# Making a minibinder hold an SMI1/KNR4 family protein: a mutation-by-mutation walkthrough

The target is an SMI1/KNR4 family protein from the bacterium *Sulfoacidibacillus ferrooxidans*, and the chain shown may be just one domain of it. The binder is a 94-residue, all-helical minibinder.

Target sequence: MMGGRDDFMEKEQFAKLLGYPSFYQLQNASTYSLLDMDSSYYITPTQQGWVVWCDAEEQMNQTNMVIFSTQREARFYLHALVKELQ

Starting binder sequence: MEERLRQAERLYRAIMGGSASPEEIQAALQRLLSALARKAAEDEEIYRKQGRFIILLAALIILNSAKTEKRRERIIKKIEKLFEELKAELAAAQ

In silico complex, binder last:
């Protein structure tokens, strides 16, 4: 019906999926984040591991995240993603 | 490597054809990434050597979630180049 207005609920559910009480707190817990053209990427520690995700995707669910065991792996992945795919 | 590259190619075609759910595709891509992360935890040199394939997996994840046509077009060109490069590397290693 109204994808843009439902966006708030998707973001809040995404944050709770990762163990944060709100999307704002999810973003604030994240180590930044390189901008590509229209989006910011985030690396966030969670109980599931180090999650790389993007705030510009219209879908805020499991397809918008990649999980690594260590921050180093997440940083390497994010750098490779931004450097090679921009 | 040959089998993983075939798996990645099947996932690419599934994304482009719309034949599988995005969640199933993401799970399969995550499994391939997890296998590489485990090996890389044993040796950073292995992780560096697998970098082009990791970039391919990242590109497929972006394509699987991308909504704008401009972003999709750019990432598709990168994916096709990466497949060509990886296939050439595989052929040369034989």
């Amino acid at each position: 019906m109204m994808g843009g207005r439902d966006d708030f609920m998707e973001k809040e559910q995404f944050a709770k999926l990762l163990g944060y009480p709100s999307f704002y707190q999810l973003q604030n817990a994240s180590t930044y984040s390189l901008l590509d053209m229209d989006s910011s990427y985030y690396i966030t520690p969670t109980q599931q591991g180090w999650v790389v995700w993007c705030d510009a995707e219209e879908q805020m669910n499991q397809t918008n995240m990649v999980i690594f065991s260590t921050q180093r792996e997440a940083r390497f992945y994010l750098h490779a993603l931004v450097k090679e795919l921009q | 490597m040959e089998e993983r590259l075939r798996q990645a190619e099947r996932l690419y075609r599934a994304i482009m054809g719309g034949s599988a759910s995005p969640e199933e595709i993401q799970a399969a891509l995550q499994r391939l990434l997890s296998a590489l992360a485990r090996k890389a935890a044993e040796d950073e040199e292995i992780y560096r050597k697998q970098g082009r394939f990791i970039i391919l997996l990242a590109a497929l994840i972006i394509l699987n979630s991308a909504k704008t046509e401009k972003r999709r077009e750019r990432i598709i060109k990168k994916i096709e180049k990466l497949f060509e490069e990886l296939k050439a590397e595989l052929a040369a290693a034989q």

The site combined a helix near the end of the target's chain (Tyr77, Ala80, Leu81, Glu84, Leu85) with a neighbouring strand (Val66, Ile67, Phe68) and the loop before it (Thr63, Met65). It was greasy in the middle, with polar groups and exposed backbone around it. In the starting design, binder helix 2 lay along the strand and loop, while helices 3 and 4 covered the target's helix.

Each mutant was compared with the working design, meaning the best one so far. Structures and effects alike were computed with a prediction model, not measured, so real binding may differ.

## 1. Lysine in place of Arg74

If the binder was given lysine in place of Arg74, it was predicted to bind the target no differently. The working design stayed as it was.

Arg74 sits on binder helix 4 and had no steady contact with the target. The new lysine only grazed the target's Asp38, and the binder's Ala40 gained a contact with the target's Phe76. Both side chains are long and positively charged, so this was probably too mild a change at a quiet position to matter.

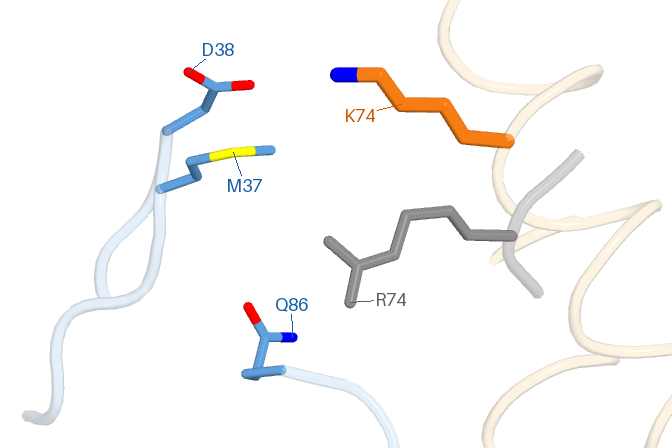
Lysine in place of Arg74, with the old side chain in gray, the new one in orange, and the target's Met37, Asp38 and Gln86 in blue. These views use one predicted model apiece and draw its polar contacts as dashes; only those that persist from model to model count as bonds in the text.

## 2. Methionine in place of Ile54 and of Lys78

Consider methionine in place of both Ile54 and Lys78. Relative to the working design, the affinity of this mutant for the target was predicted to be lower, so neither mutation was kept.

Ile54, on helix 3, had made only slight contact with the target's Tyr77. Lys78, on helix 4, did more: it hydrogen-bonded to the backbone of the target's Glu84 and lay against Leu85. The model gave no binding arrangement for the mutant that could be trusted. Methionine carries no charge and cannot replace lysine's hydrogen bond, which may be part of the reason, but the two mutations were not separated.

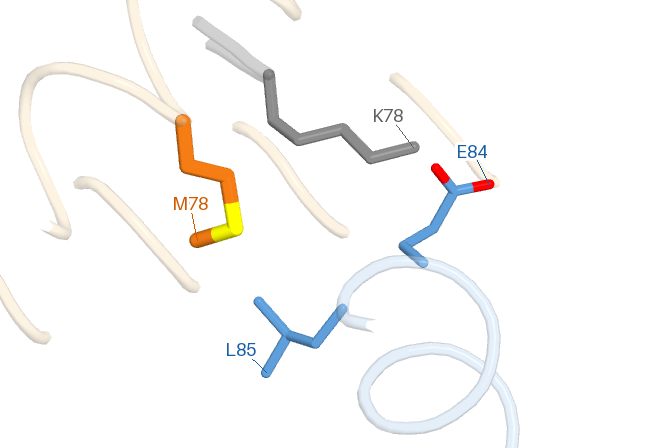
Methionine in place of Lys78, shown with the target's Glu84 and Leu85.

## 3. Threonine in place of Asn64

The mutation was threonine in place of Asn64, and the binding call was a predicted weakening relative to the working design, which went forward unchanged.

Asn64 is near the end of helix 3, where it lightly touched the target's Thr63. With threonine there, the predicted complex was no longer reliable enough to read new contacts from. Such a slight original contact doesn't explain the loss.

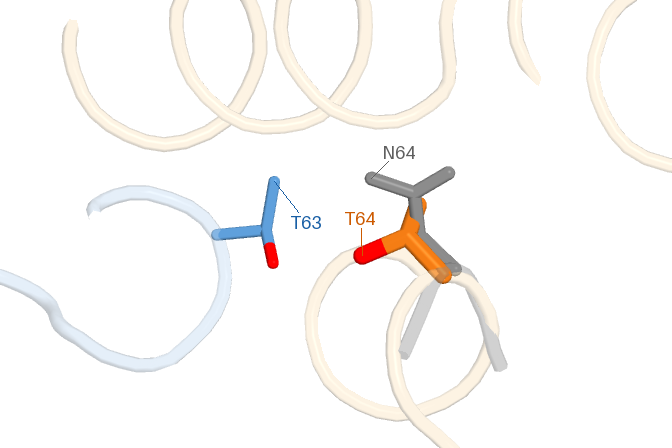
Threonine in place of Asn64, laid onto the earlier design's pose, near the target's Thr63.

## 4. Phenylalanine in place of Ile55

With phenylalanine in place of Ile55, the hold of the binder on the target was predicted to be unchanged. The isoleucine stayed in the working design.

Ile55 is on helix 3, facing the target's helix, where it packed against Ala80, Glu84 and Leu85. Phenylalanine kept Glu84 and Leu85 and exchanged Ala80 for Leu81, while the binder's Ala59 lost its contact with Leu85. Both side chains are large and greasy, so the patch probably stayed covered about as well as before.

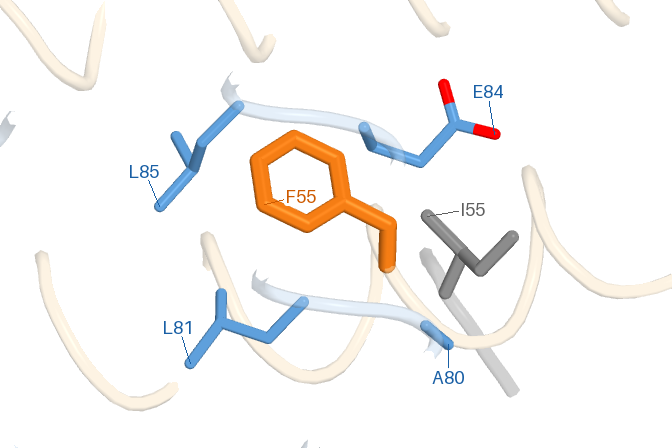
Phenylalanine in place of Ile55, with the target's Ala80, Leu81, Glu84 and Leu85.

## 5. Valine in place of Gln30

If the binder was given valine in place of Gln30, it was predicted to bind the target worse. The glutamine was retained.

Gln30 is in the middle of helix 2, and its side chain hydrogen-bonded to the backbone of the target's Ile67. Valine's side chain can't form hydrogen bonds, so that link had to go, which likely contributed to the drop. The model offered no dependable pose to show what valine did instead.

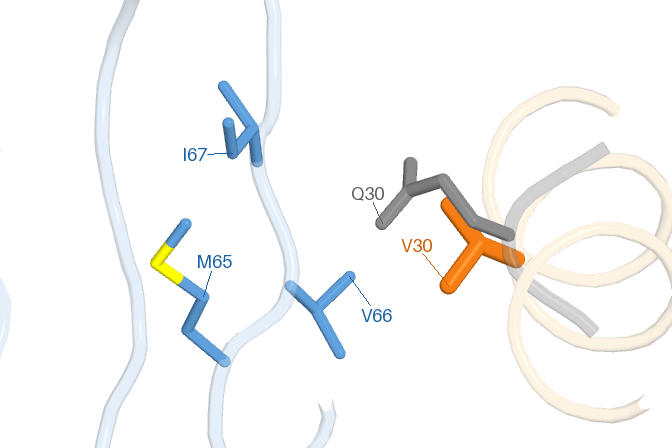
Valine in place of Gln30, with the target's Met65, Val66 and Ile67.

## 6. Lysine in place of Gln30, aspartate in place of Tyr47

Consider lysine in place of Gln30 together with aspartate in place of Tyr47. Relative to the working design, this mutant's affinity for the target was predicted to be lower, and both mutations were dropped.

Gln30 supplied the hydrogen bond to the backbone of Ile67, while Tyr47, early in helix 3, packed against the target's Phe76. The mutant's binding pose was too uncertain to interpret. Aspartate is small and charged, a poor substitute for an aromatic ring beside phenylalanine, but the damage can't be divided between the two positions.

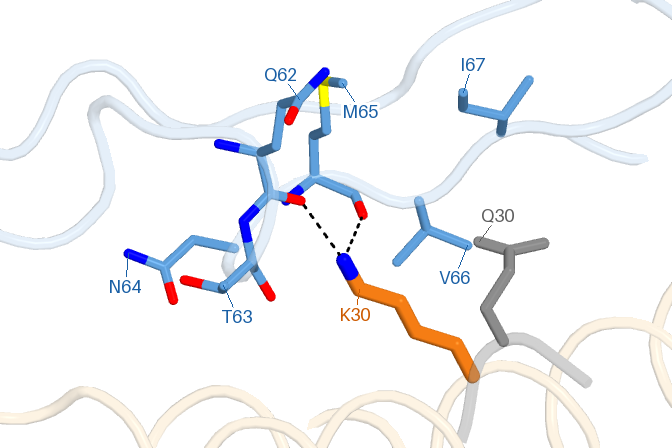
Lysine in place of Gln30, near the target's Gln62, Thr63, Asn64, Met65, Val66 and Ile67.

## 7. Proline in place of Ala58

The mutation was proline in place of Ala58, and the binding call was again a predicted weakening relative to the working design. Ala58 remained.

This alanine sits in the middle of helix 3 and packed against the target's Tyr77. Proline has no backbone NH to give to a helix and tends to disrupt one, so the likely problem was helix 3 itself, which carried several other contacts. No trustworthy pose emerged to confirm it.

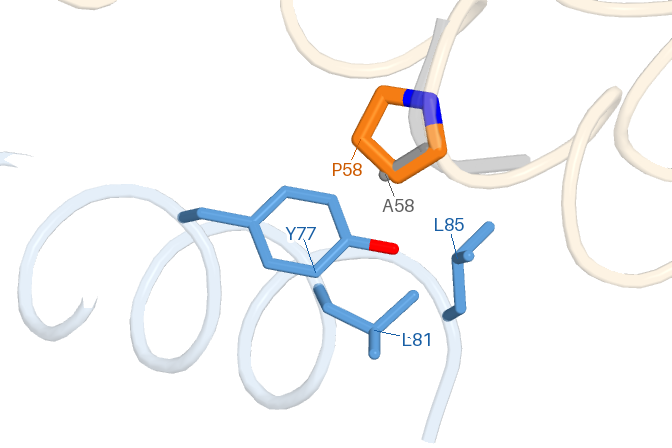
Proline in place of Ala58, with the target's Tyr77, Leu81 and Leu85.

## 8. Serine in place of Asn64

With serine in place of Asn64, the binder's hold on the target was predicted to loosen. The working design kept its asparagine.

As with threonine, the only contact at stake was a light one with the target's Thr63, and the model reached no clear arrangement for the mutant. Serine and threonine both lack asparagine's amide group, so that group may matter here, though the contacts don't show how.

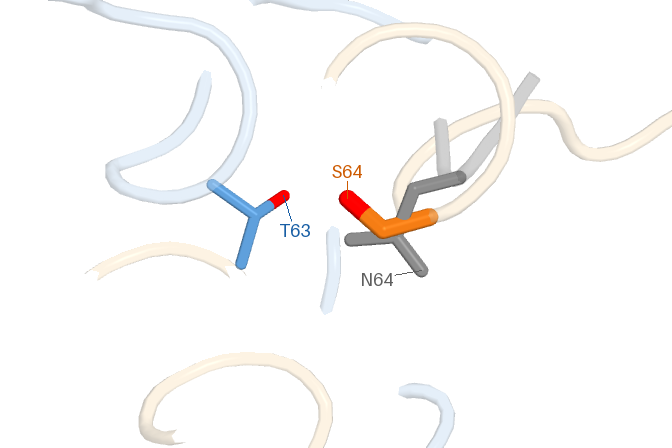
Serine in place of Asn64, near the target's Thr63.

## 9. Histidine in place of Leu33

If the binder was given histidine in place of Leu33, it was predicted to bind the target worse, so the leucine stayed.

Leu33 is on helix 2, where it packed against the target's Val66 and Tyr77 in the greasy part of the site. Histidine is more polar and probably suits those neighbours less well. Its own contacts couldn't be judged, because the predicted pose was not dependable.

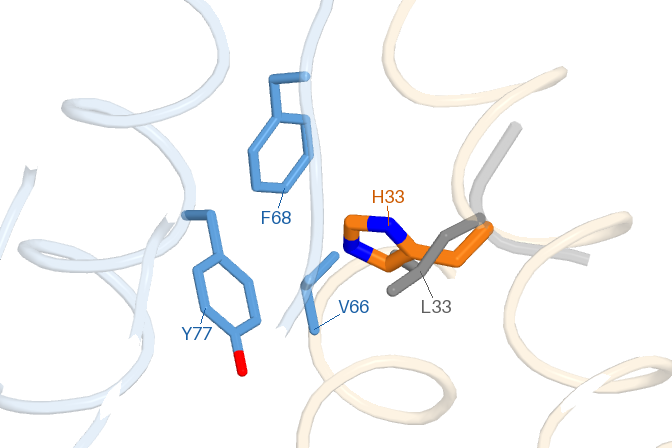
Histidine in place of Leu33, with the target's Val66, Phe68 and Tyr77.

## 10. Alanine in place of Leu33, glutamine in place of Ser65

Consider alanine in place of Leu33 together with glutamine in place of Ser65. Relative to the working design, the mutant's affinity was predicted to be lower. Neither mutation went forward.

Leu33 had packed against Val66 and Tyr77, while Ser65, at the end of helix 3, only brushed the target's Thr63. Alanine is greasy but much smaller than leucine, so lost packing is a plausible cause. The glutamine can't be ruled out, and the model gave no firm pose to settle the matter.

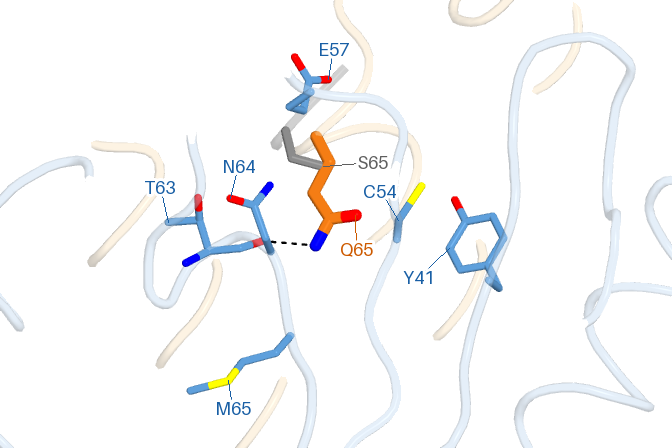
Glutamine in place of Ser65, with the target's Tyr41, Cys54, Glu57, Thr63, Asn64 and Met65.

## 11. Methionine in place of Gln30

The mutation was methionine in place of Gln30, and the binding call was a predicted weakening relative to the working design, which was left alone.

Methionine is closer to glutamine in length than valine is, but it lacks the amide that had hydrogen-bonded to the backbone of the target's Ile67. That suggests length alone was not enough at this position. Once more, the mutant's contacts could not be read with confidence.

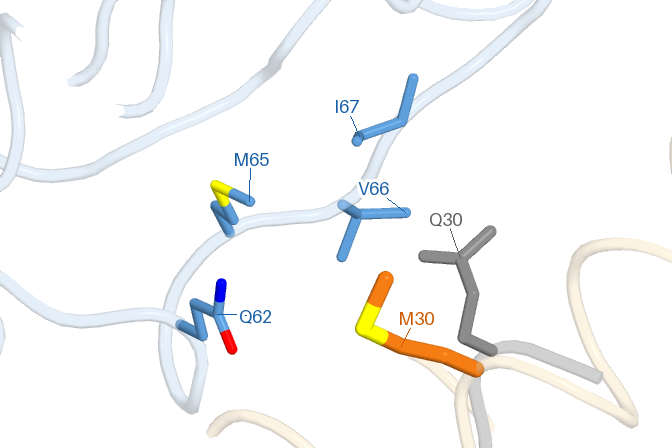
Methionine in place of Gln30, with the target's Gln62, Met65, Val66 and Ile67.

## 12. Arginine in place of Ala66

With arginine in place of Ala66, the hold of the binder on the target was predicted to tighten by a large margin. This mutant became the working design.

Ala66, at the end of helix 3, had made no steady contact. Arg66 hydrogen-bonded to the target's Ser39, and the whole pose shifted. The binder's Leu36 now packed against Phe76, Ala37 against Glu73, and Arg52 against Glu84. In exchange, Ile55 and Lys78 lost their packing on Leu85, and Ile61 lost Val66. The long, polar arginine probably helped by reaching a part of the target that alanine could not, though the shift makes its own share hard to isolate.

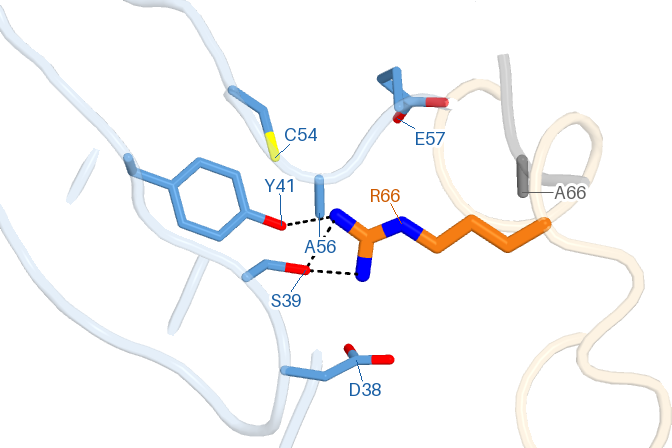
Arginine in place of Ala66, with the target's Asp38, Ser39, Tyr41, Cys54, Ala56 and Glu57.

## 13. Isoleucine in place of Leu33, tryptophan in place of Lys78

If the binder was given isoleucine in place of Leu33 and tryptophan in place of Lys78, it was predicted to bind the target far worse. The working design, with Arg66, stood.

In that design Leu33 packed against the target's Val66, Phe68 and Tyr77, and Lys78 formed a salt bridge with Glu84. Tryptophan is uncharged and can't keep the salt bridge, which may account for some of the loss. Isoleucine is a gentler change, but the two were not tested apart, and the pose was unreliable.

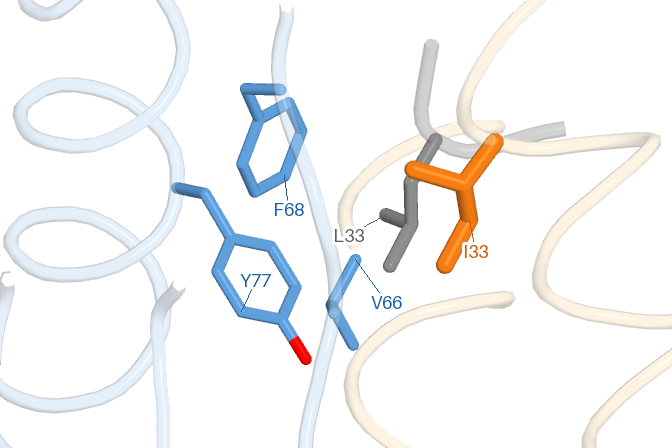
Isoleucine in place of Leu33, with the target's Val66, Phe68 and Tyr77.

## 14. Leucine in place of Ala40, phenylalanine in place of Leu63

Consider leucine in place of Ala40 together with phenylalanine in place of Leu63. Relative to the working design, the mutant's affinity was predicted to be lower, and both were set aside.

On helix 2, Ala40 had packed against the target's Phe76, but Leu40 made only a glancing contact. On helix 3, Phe63 still packed against Leu85, as Leu63 had. Elsewhere, Ala59 lost Leu85, Ile55 gained Leu81, and Lys78 exchanged its salt bridge with Glu84 for a hydrogen bond to that residue's backbone. Extra bulk may have disturbed the fit, but the contacts don't say which mutation was to blame.

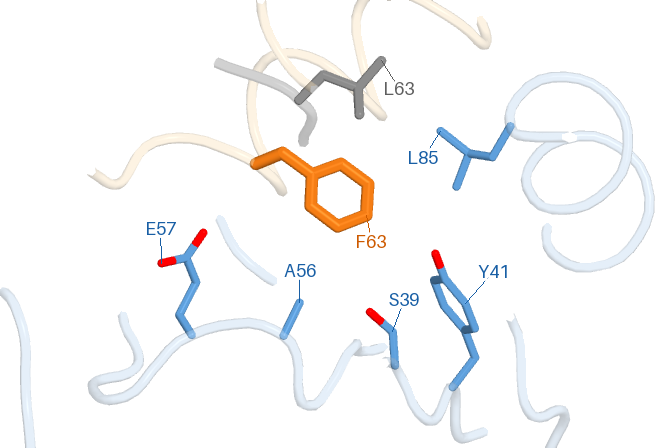
Phenylalanine in place of Leu63, with the target's Ser39, Tyr41, Ala56, Glu57 and Leu85.

## 15. Glutamate in place of Ala27, arginine in place of Ser65

The mutations were glutamate in place of Ala27 and arginine in place of Ser65, and the binding call was a predicted improvement relative to the working design. Both were carried forward.

Position 27, on helix 2, had no steady contact with the target before or after. Ser65 had none either, but Arg65 formed a salt bridge with the target's Glu57. The binder's Glu23 also gained packing on Thr63 and Ile62 gained Leu85, while Leu36 lost Phe76. The pairing of opposite charges is the likeliest source of the gain, though a contribution from Glu27 can't be excluded.

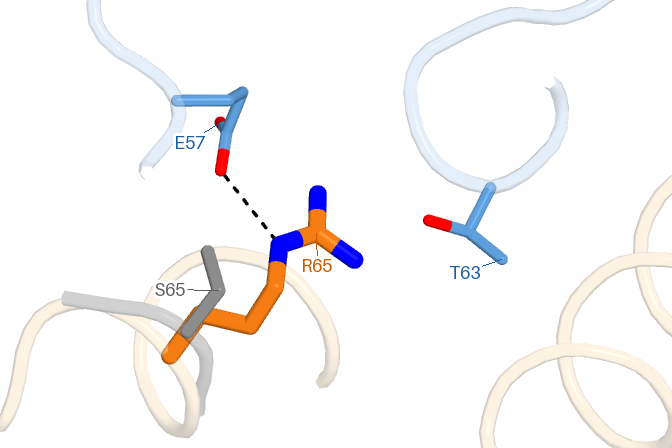
Arginine in place of Ser65, with the target's Glu57 and Thr63.

## 16. Valine in place of Arg65

With valine in place of Arg65, the hold of the binder on the target was predicted to loosen. The arginine stayed.

Valine has no charge, so the salt bridge with Glu57 was gone, and the new side chain packed against the target's Phe8 instead. Arg66 lost its hydrogen bond to the target's Tyr41, Glu23 and Ile62 lost their contacts with Thr63 and Leu85, and Glu23 ended up near Asp7, a like charge. New contacts from Ala40 to Phe76 and from the backbone of Ala41 to Arg72 evidently didn't compensate. Losing the charge pair is the simplest explanation.

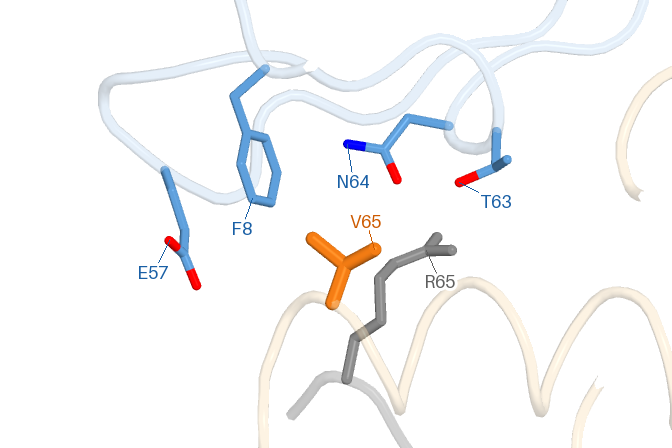
Valine in place of Arg65, with the target's Phe8, Glu57, Thr63 and Asn64.

## 17. Leucine in place of Ala37, glycine in place of Ile55

If the binder was given leucine in place of Ala37 and glycine in place of Ile55, it was predicted to bind the target far worse. Neither mutation was adopted.

Leu37 spread over the target's Arg72, Glu73 and Phe76, where Ala37 had touched only Glu73. Ile55 had packed on Tyr77, Ala80 and Glu84, but Gly55 hardly met the target's helix. Leu33 also lost Val66, Ile62 lost Leu85, and Arg66 lost Tyr41, despite new contacts from Leu29 and Gln30. Glycine has no side chain to fill the greasy patch, a probable factor, though leucine's part is unresolved.

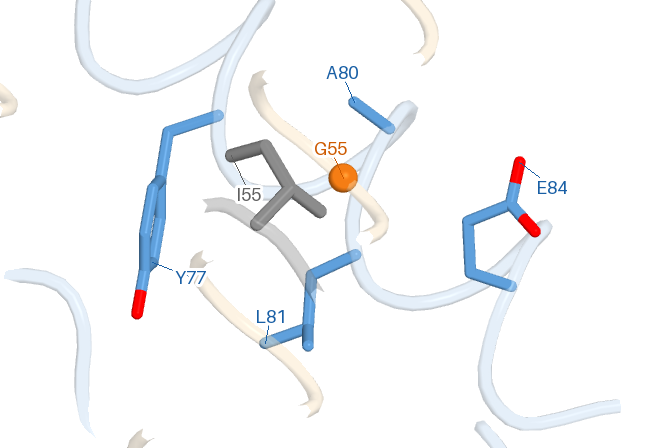
Glycine in place of Ile55, with the target's Tyr77, Ala80, Leu81 and Glu84.

## The best design and what this target wants

The best design overall was the mutant from trial 15, which carries Glu27, Arg65 and Arg66. It was predicted to bind far better than the starting design.

Final binder sequence: MEERLRQAERLYRAIMGGSASPEEIQEALQRLLSALARKAAEDEEIYRKQGRFIILLAALIILNRRKTEKRRERIIKKIEKLFEELKAELAAAQ

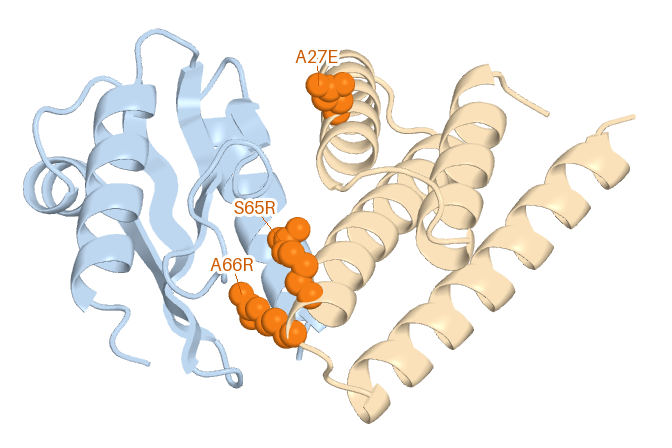
The whole final complex, with the target in pale blue, the binder in pale orange, and the side chains that differ from the start as orange spheres.

The predictions favor a greasy centre with well-placed polar and charged contacts around it. On binder helix 2, position 33 wants leucine against the target's Val66, Phe68 and Tyr77. Histidine alone was predicted to weaken binding, and so were alanine and isoleucine, though each of those came with a second mutation. Position 30 wants glutamine, whose side chain hydrogen-bonds to the backbone of Ile67; valine, methionine and, alongside another change, lysine all fared worse.

On helix 3, position 55 wants a large greasy side chain. Isoleucine and phenylalanine were predicted to be equivalent, while glycine appeared in a much weaker double mutant. Ala58 is best not replaced by proline. Asn64 is best left alone too, although its contacts don't explain why.

The end of helix 3 favors positive charge. Arg66 brought the largest predicted gain, and in the final model it reaches Ser39, Tyr41 and Glu57. Arg65 pairs with Glu57, and replacing it with valine was predicted to cost affinity. On helix 4, Lys78 pairs with Glu84, and both mutants with an uncharged residue there were weaker, though neither tested that position alone.

What to avoid, then, is greasy side chains where a hydrogen bond or charge pair is needed, small or polar ones in the greasy centre, and proline within helix 3.